# Mutations in a nanobody modelled against bacterial L factor

Target, bacterial L factor: MLKNALATLAQAQEESLGDNKPADDLLNLEGLDRDMAFKLAARGVCTLEDLADQGIDDLADIEGLTDEKAGELIMAARNICWFGDEA

Starting nanobody (VHH), numbered sequentially along the chain: QVQLVESGGGLVQPGGSLRLSCAASGSTGFIYTMGWYRQAPGEQRESVASMYSNGNTEYADSVKGRFTISRDNAKNTVALQMNSLKPEDTAVYYCHALVLLRRGTEDYWGQGTQVTVSS

Predicted complex (target, then binder):
């Protein structure tokens, strides 16, 4: 039977309905506290790759997150995901 | 579009001081870093000092303790206070800004200002 359809629906639901949770790589990012990681995940930013893709405007309305901190986190994620030759 | 305008270069005796200023204007977006590079004749351009959006700073080893970068966020302006200048500091100094974009960055450069340390 089509268990793949149910899994796909569940995954889409988690991503769009705020049942998202931060992945381990996001939770382990230096400088990102746990409360903020869950706020990011609630917006669909669940992984470091998700975070690396963001611009400042994408995160500007998250309570408790300044533009300066957001830029720091985005660039830290990019250093791991895009420029992580040493990783 | 970001435009960077430097000022404050000139001729100074060894041991002297200069203060460079750089103002960013235009549709700046989010400037992640602003700072200074320099290039002497026949040399590669090198980073001198950088100011990150969070206020952190970085300096080249050759200028630590002598140069200080500072910022006025309300005016998108950075300054470089250069003390105890040496002939080796002679170069064209360029303002640089790194603008953070979705999935990338953009670099902007000023026109450069000459600093000459000579007796």

All structures here were computed, and every statement about binding is a prediction drawn from their interfaces, not a measurement.

1. The first variant changed the nanobody's Phe30 to Trp and Tyr32 to Asp, both in CDR1, and predicted binding was weaker. Phe30 had rested against the target's Ile56 and Asp67, and Tyr32 against its Gly71 and Met75. The variant could not be placed reliably. Extra bulk at 30 or a charge facing a nonpolar patch could each have been responsible.

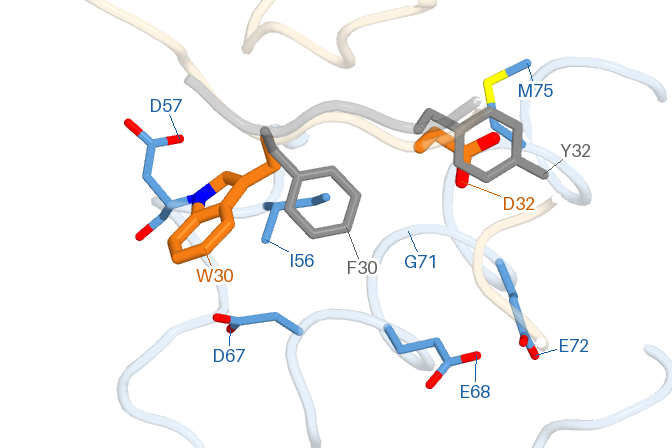
Phe30 to Trp and Tyr32 to Asp near target Ile56, Asp67, Gly71 and Met75, with old side chains gray, new ones orange and target residues blue. The close-ups each come from a single predicted structure, whose polar contacts are dashed; the discussion ignores those that don't recur across predictions.

2. Leu100 to Met, in CDR3, was predicted to impair binding. The leucine had lain across the target's helical Gly71, Ile74 and Met75, and with methionine the model found no convincing arrangement. Both are hydrophobic, so the compact, branched shape of leucine probably mattered.

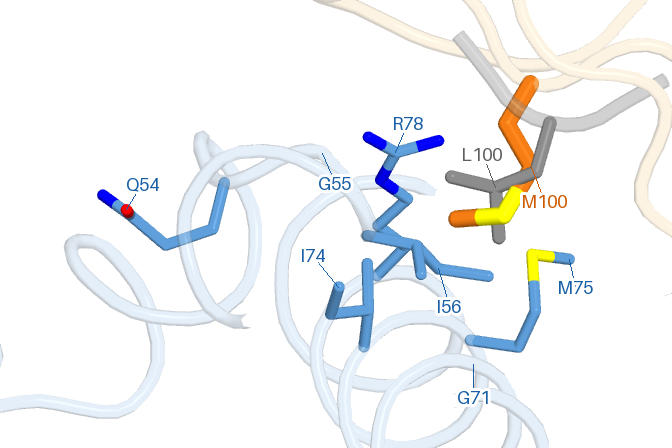
Leu100 to Met beside target Gly71, Ile74 and Met75.

3. With Thr105 changed to Asn in CDR3, predicted affinity was much higher. Threonine had only grazed the target's Met75 and Arg78, whereas asparagine hydrogen-bonded to Arg78. Its amide reaches farther and can accept a bond from a guanidinium group, a plausible source of the gain. This variant became the working design.

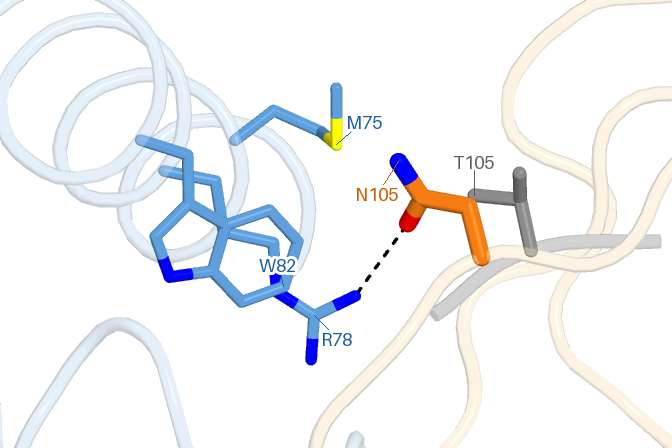
Thr105 to Asn with target Met75, Arg78 and Trp82.

4. Leu100 to His together with Arg102 to Asn, both in CDR3, gave far weaker predicted binding. No dependable complex emerged. Histidine put a polar ring where leucine had met nonpolar surface, and neutral asparagine could not replace the salt bridge from Arg102 to the target's Asp58. Either might have been costly.

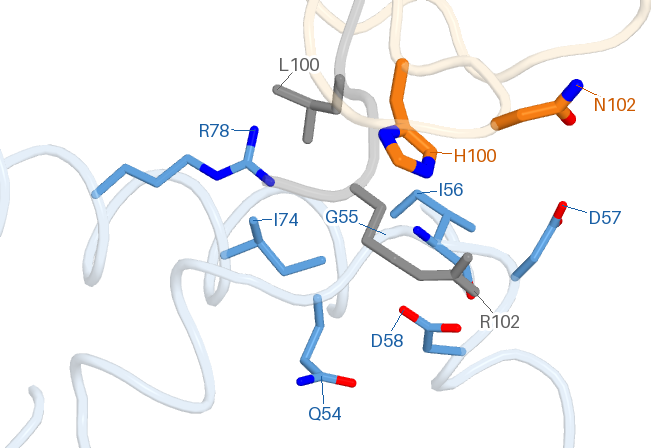
Leu100 to His and Arg102 to Asn, overlaid on the earlier pose near target Ile56, Asp58 and Ile74.

5. The nanobody's Glu58 to Asp in CDR2 and Gly104 to Ala in CDR3 were jointly predicted to be beneficial. Position 58 made no consistent contact in either form, and Ala104 kept glycine's backbone hydrogen bond to the target's Arg78. A salt bridge from Arg103 to the target's Asp53, present at the start but since lapsed, reappeared. Alanine may have steadied the loop, although the two mutations were never separated. Both entered the working design.

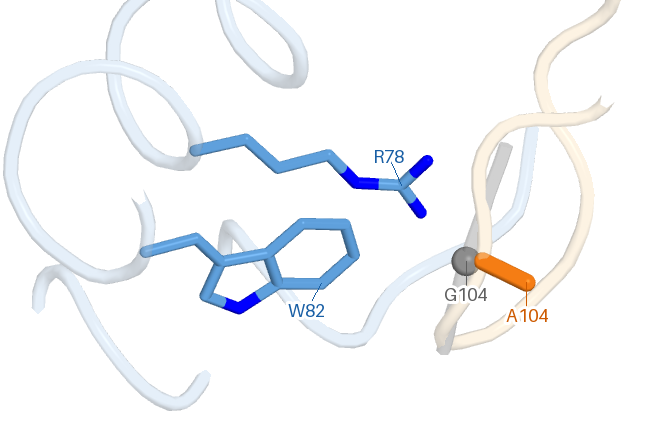
Gly104 to Ala next to target Arg78 and Trp82.

6. Combining Tyr32 to Ala, Ala104 to Pro and Asn105 to Asp was predicted to impair binding severely. The nanobody shifted on the target. Ala32 still touched Met75 but not Gly71, and Pro104, whose ring constrains the backbone, lost the hydrogen bond to Arg78. The nanobody's Asn54 also gave up its hydrogen bond to the target's Glu72. Asp105 formed a salt bridge with Arg78 and some contacts appeared elsewhere, but these evidently did not compensate.

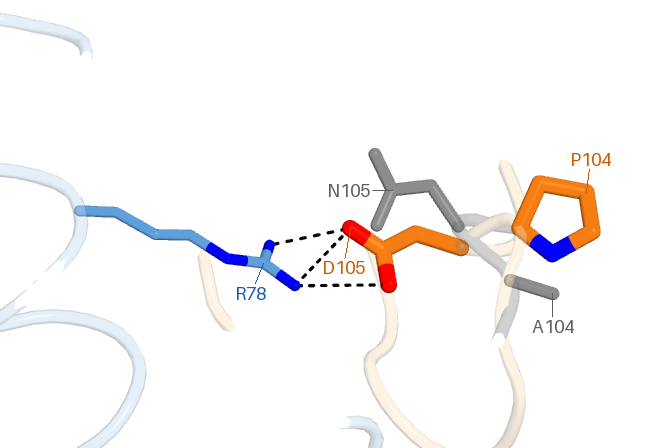
Asn105 to Asp and Ala104 to Pro at target Arg78, with the old nanobody overlaid on the new pose.

7. Ser53 to Ala in CDR2, paired with Arg103 to Gln in CDR3, was predicted to be roughly neutral. Both serine and alanine merely brushed the target's Glu68. Gln103 lost the salt bridge to the target's Asp53 but still lay against that residue and kept their main-chain hydrogen bond, suggesting that the charge was dispensable. The working design stayed as it was.

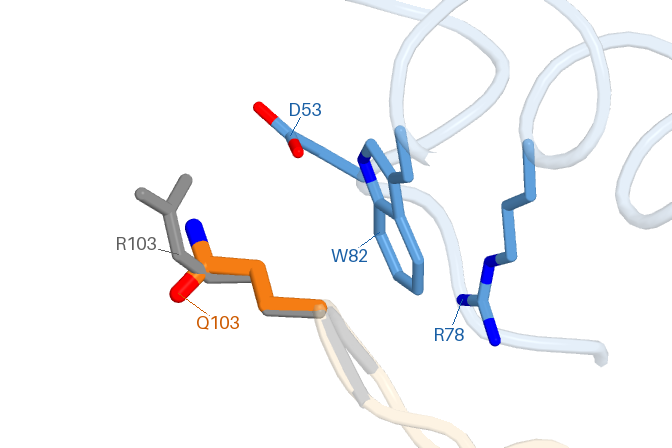
Arg103 to Gln with target Asp53, Arg78 and Trp82.

8. Predicted affinity was much lower after Phe30 to Met, Arg102 to Asn and Asn105 to Tyr. The model gave no trustworthy placement, and all three positions had been engaged with the target: Phe30 with Ile56, Asp67 and Gly71, Arg102 with Asp58, and Asn105 with Met75 and Arg78. An aromatic face, a positive charge and a small amide went at once, so the loss could not be apportioned.

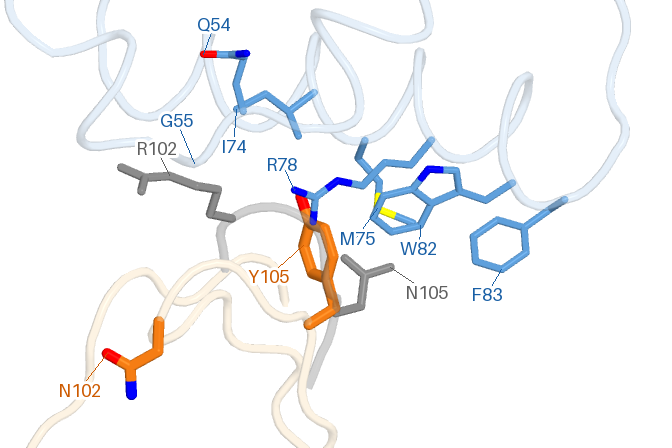
Asn105 to Tyr and Arg102 to Asn, overlaid on the earlier pose near target Met75, Arg78 and Trp82.

9. The nanobody's Ser53 to Pro and Ala104 to Met weakened predicted binding. Pro53 pressed more closely against the target's Glu68, and Met104 kept the backbone bond to Arg78 without adding a contact of its own. Elsewhere, Asn54 let go of the target's Glu72, and Phe30 traded Asp67 for Asp57. Proline may have reshaped CDR2 and displaced its neighbour, outweighing new contacts from Tyr32 and Leu100, though methionine could also have contributed.

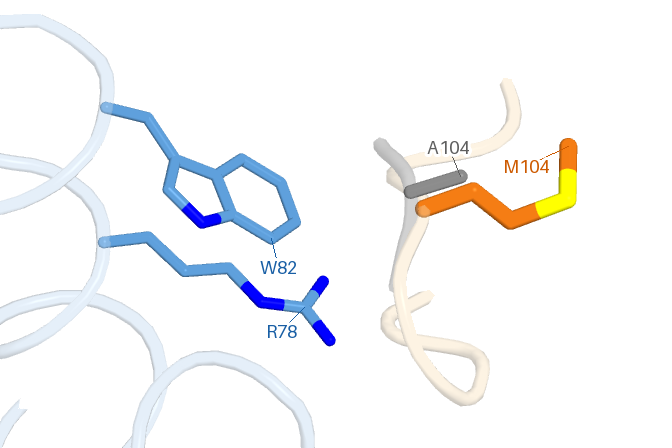
Ala104 to Met beside target Arg78 and Trp82.

10. Phe30 to Trp, this time with Asp107 to His in CDR3, was predicted to be deleterious. Trp30 kept the target's Ile56 but exchanged Asp67 and Gly71 for Asp57, while position 107 had no lasting contact before or after. The larger indole probably fitted the phenylalanine site less well, although an indirect effect of His107 remained possible.

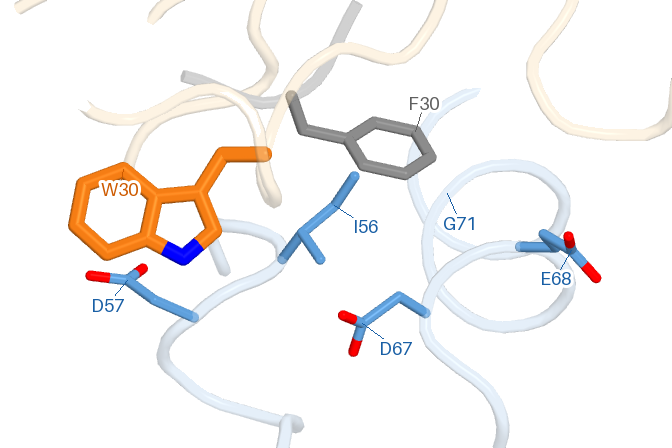
Phe30 to Trp among target Ile56, Asp57, Asp67 and Gly71.

11. For Phe30 to His with Tyr32 to Phe, predicted binding was much weaker. His30 stayed against the target's Ile56 and hydrogen-bonded to Asp57, but left Asp67 and Gly71. Phe32 retained tyrosine's contacts with Gly71 and Met75 and added Glu72. That made the more polar ring at 30 the likelier cause, despite its new hydrogen bond.

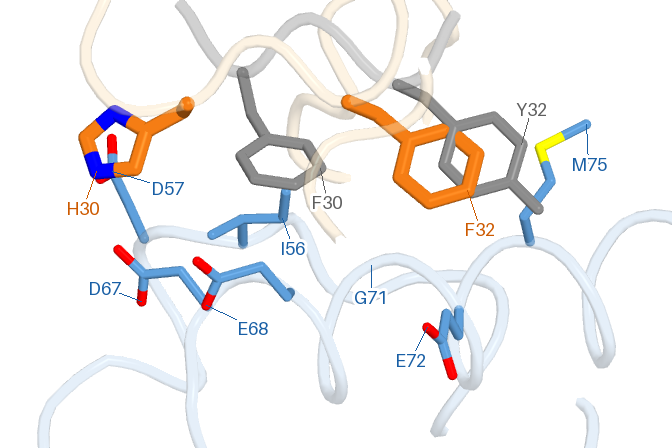
Phe30 to His and Tyr32 to Phe with target Ile56, Asp57, Gly71, Glu72 and Met75.

12. Arg103 to Ile and Ala104 to Pro were together predicted to be strongly deleterious. These residues had made main-chain hydrogen bonds to the target's Asp53 and Arg78, respectively, and without them the complex could not be modelled with confidence. Since variant 7 had tolerated losing the charge at 103, the more likely problem was a beta-branched residue and a proline restricting the loop's shape.

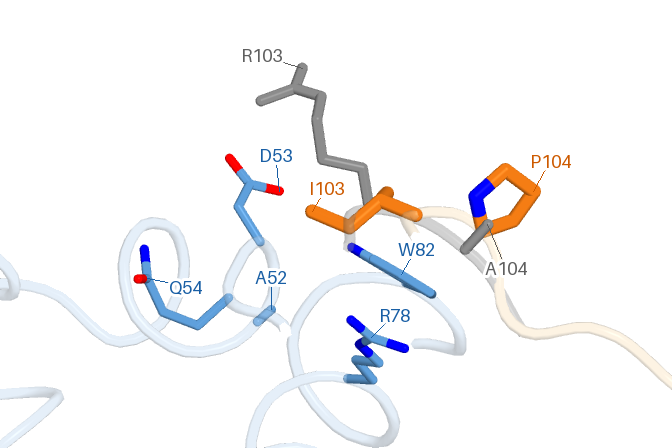
Arg103 to Ile and Ala104 to Pro, overlaid on the earlier pose near target Asp53 and Arg78.

13. Changing the nanobody's Ser53 to Asp and Leu100 to Tyr lowered predicted affinity sharply. The binding orientation became uncertain. Aspartate may have been repelled by the target's nearby Glu68, and tyrosine may have been too large for the space leucine occupied against Gly71.

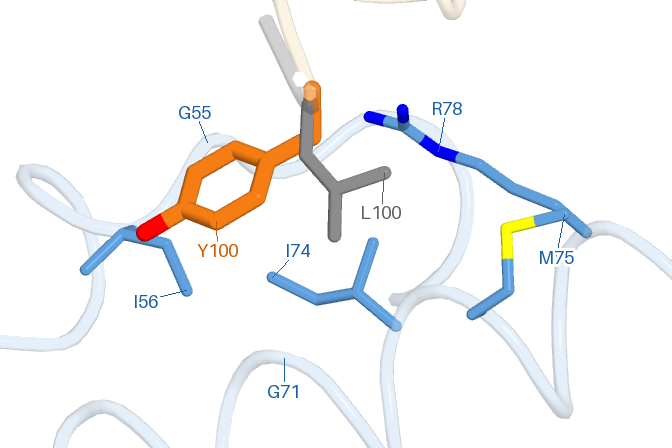
Leu100 to Tyr, overlaid on the earlier pose near target Ile56, Gly71, Ile74 and Met75.

14. Phe30 to Tyr plus Tyr32 to Trp was predicted to impair binding greatly. Like tryptophan and histidine before it, Tyr30 touched the target's Ile56 and Asp57 but no longer Asp67 or Gly71. Trp32 spread over Gly71, Glu72 and Met75, and Leu100 gained contacts, while the nanobody's Asn54 lay less closely against Glu72. The larger rings may have pushed CDR1 out of its favored position.

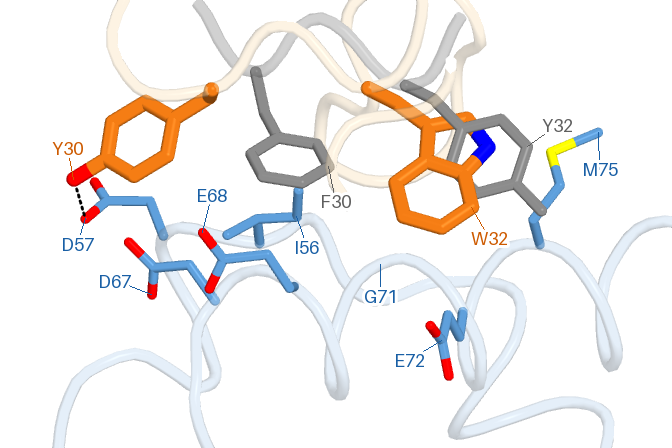
Tyr32 to Trp and Phe30 to Tyr with target Ile56, Asp57, Gly71, Glu72 and Met75.

15. With Tyr32 to Ala, Asn56 to Arg in CDR2 and Asn105 to Asp, predicted binding was far weaker. No reliable structure of the complex resulted. The nanobody's Asn56 had made no regular contact, whereas the other two mutations, shared with variant 6, altered residues that both touched the target's Met75. Removing the ring at 32 plausibly left that patch uncovered, and an acid facing Arg78 again brought no rescue.

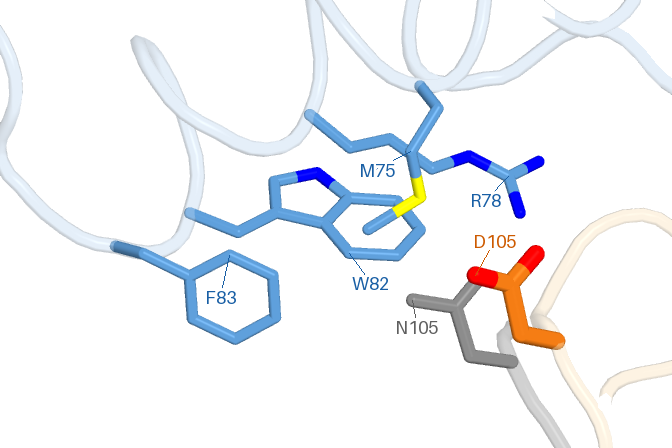
Asn105 to Asp, overlaid on the earlier pose near target Met75, Arg78 and Trp82.

16. Thr28 to Asp and Tyr32 to Phe in CDR1, with Tyr52 to Lys in CDR2, were predicted to improve binding. Phe32 covered the target's Gly71 and Met75 as tyrosine had, so the hydroxyl appeared unnecessary. Positions 28 and 52 made no persistent contact before or after, and Arg103 lost its salt bridge to the target's Asp53. The contacts did not explain the gain, although Lys52 might have complemented the acidic target from a distance. All three mutations were kept.

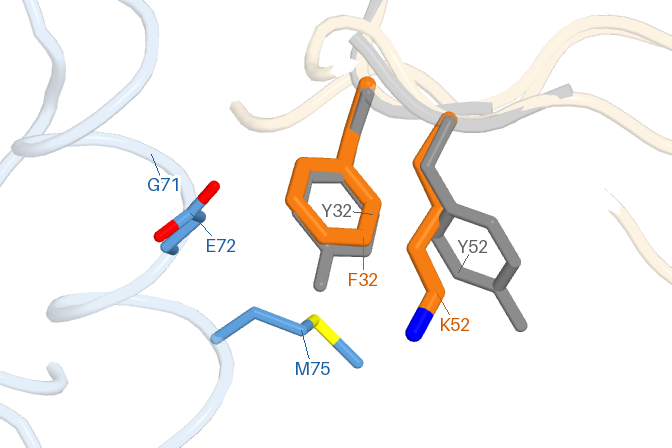
Tyr32 to Phe and Tyr52 to Lys with target Gly71, Glu72 and Met75.

Variant 16 was the best overall, with a confidently modelled interface and much stronger predicted binding than the starting nanobody. It carried Thr28 to Asp, Tyr32 to Phe, Tyr52 to Lys, Glu58 to Asp, Gly104 to Ala and Thr105 to Asn.

Final sequence: QVQLVESGGGLVQPGGSLRLSCAASGSDGFIFTMGWYRQAPGEQRESVASMKSNGNTDYADSVKGRFTISRDNAKNTVALQMNSLKPEDTAVYYCHALVLLRRANEDYWGQGTQVTVSS

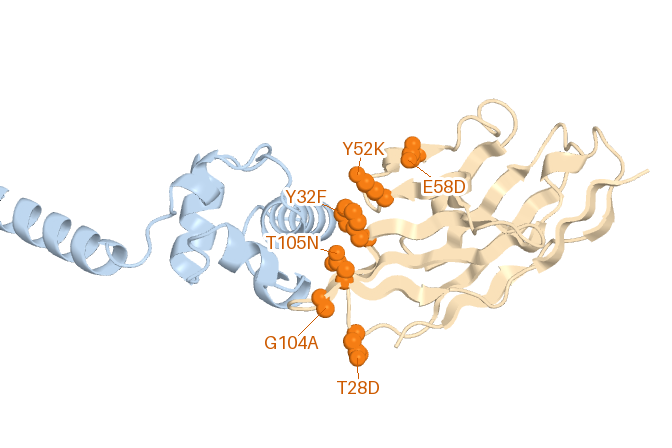
The whole final complex, with the target pale blue, the nanobody pale orange and the side chains that differ from the start as orange spheres.

On this largely helical site, the predictions favored closely fitting hydrophobic side chains: Phe30 against the target's Ile56, Asp67 and Gly71, Phe or Tyr at 32 over Gly71 and Met75, and Leu100 beside Gly71. Around them they favored polar partners, with the nanobody's Asn54 bonded to the target's Glu72 and Arg102 paired with its Asp58. The target's Arg78 was the focus of CDR3, bonding to the backbones of Leu101 and Ala104 and to Asn105, the one mutation shown on its own to raise predicted affinity. At 103, the main-chain bond to the target's Asp53 seemed to matter more than the charge.

The predictions disfavored replacing Phe30, Leu100 or Arg102, stripping the ring from 32, and putting proline at 104, though most of that evidence came from combined mutations. Several variants gained contacts yet had weaker predicted binding, so the models favored preserving this fit over simply touching more of the target.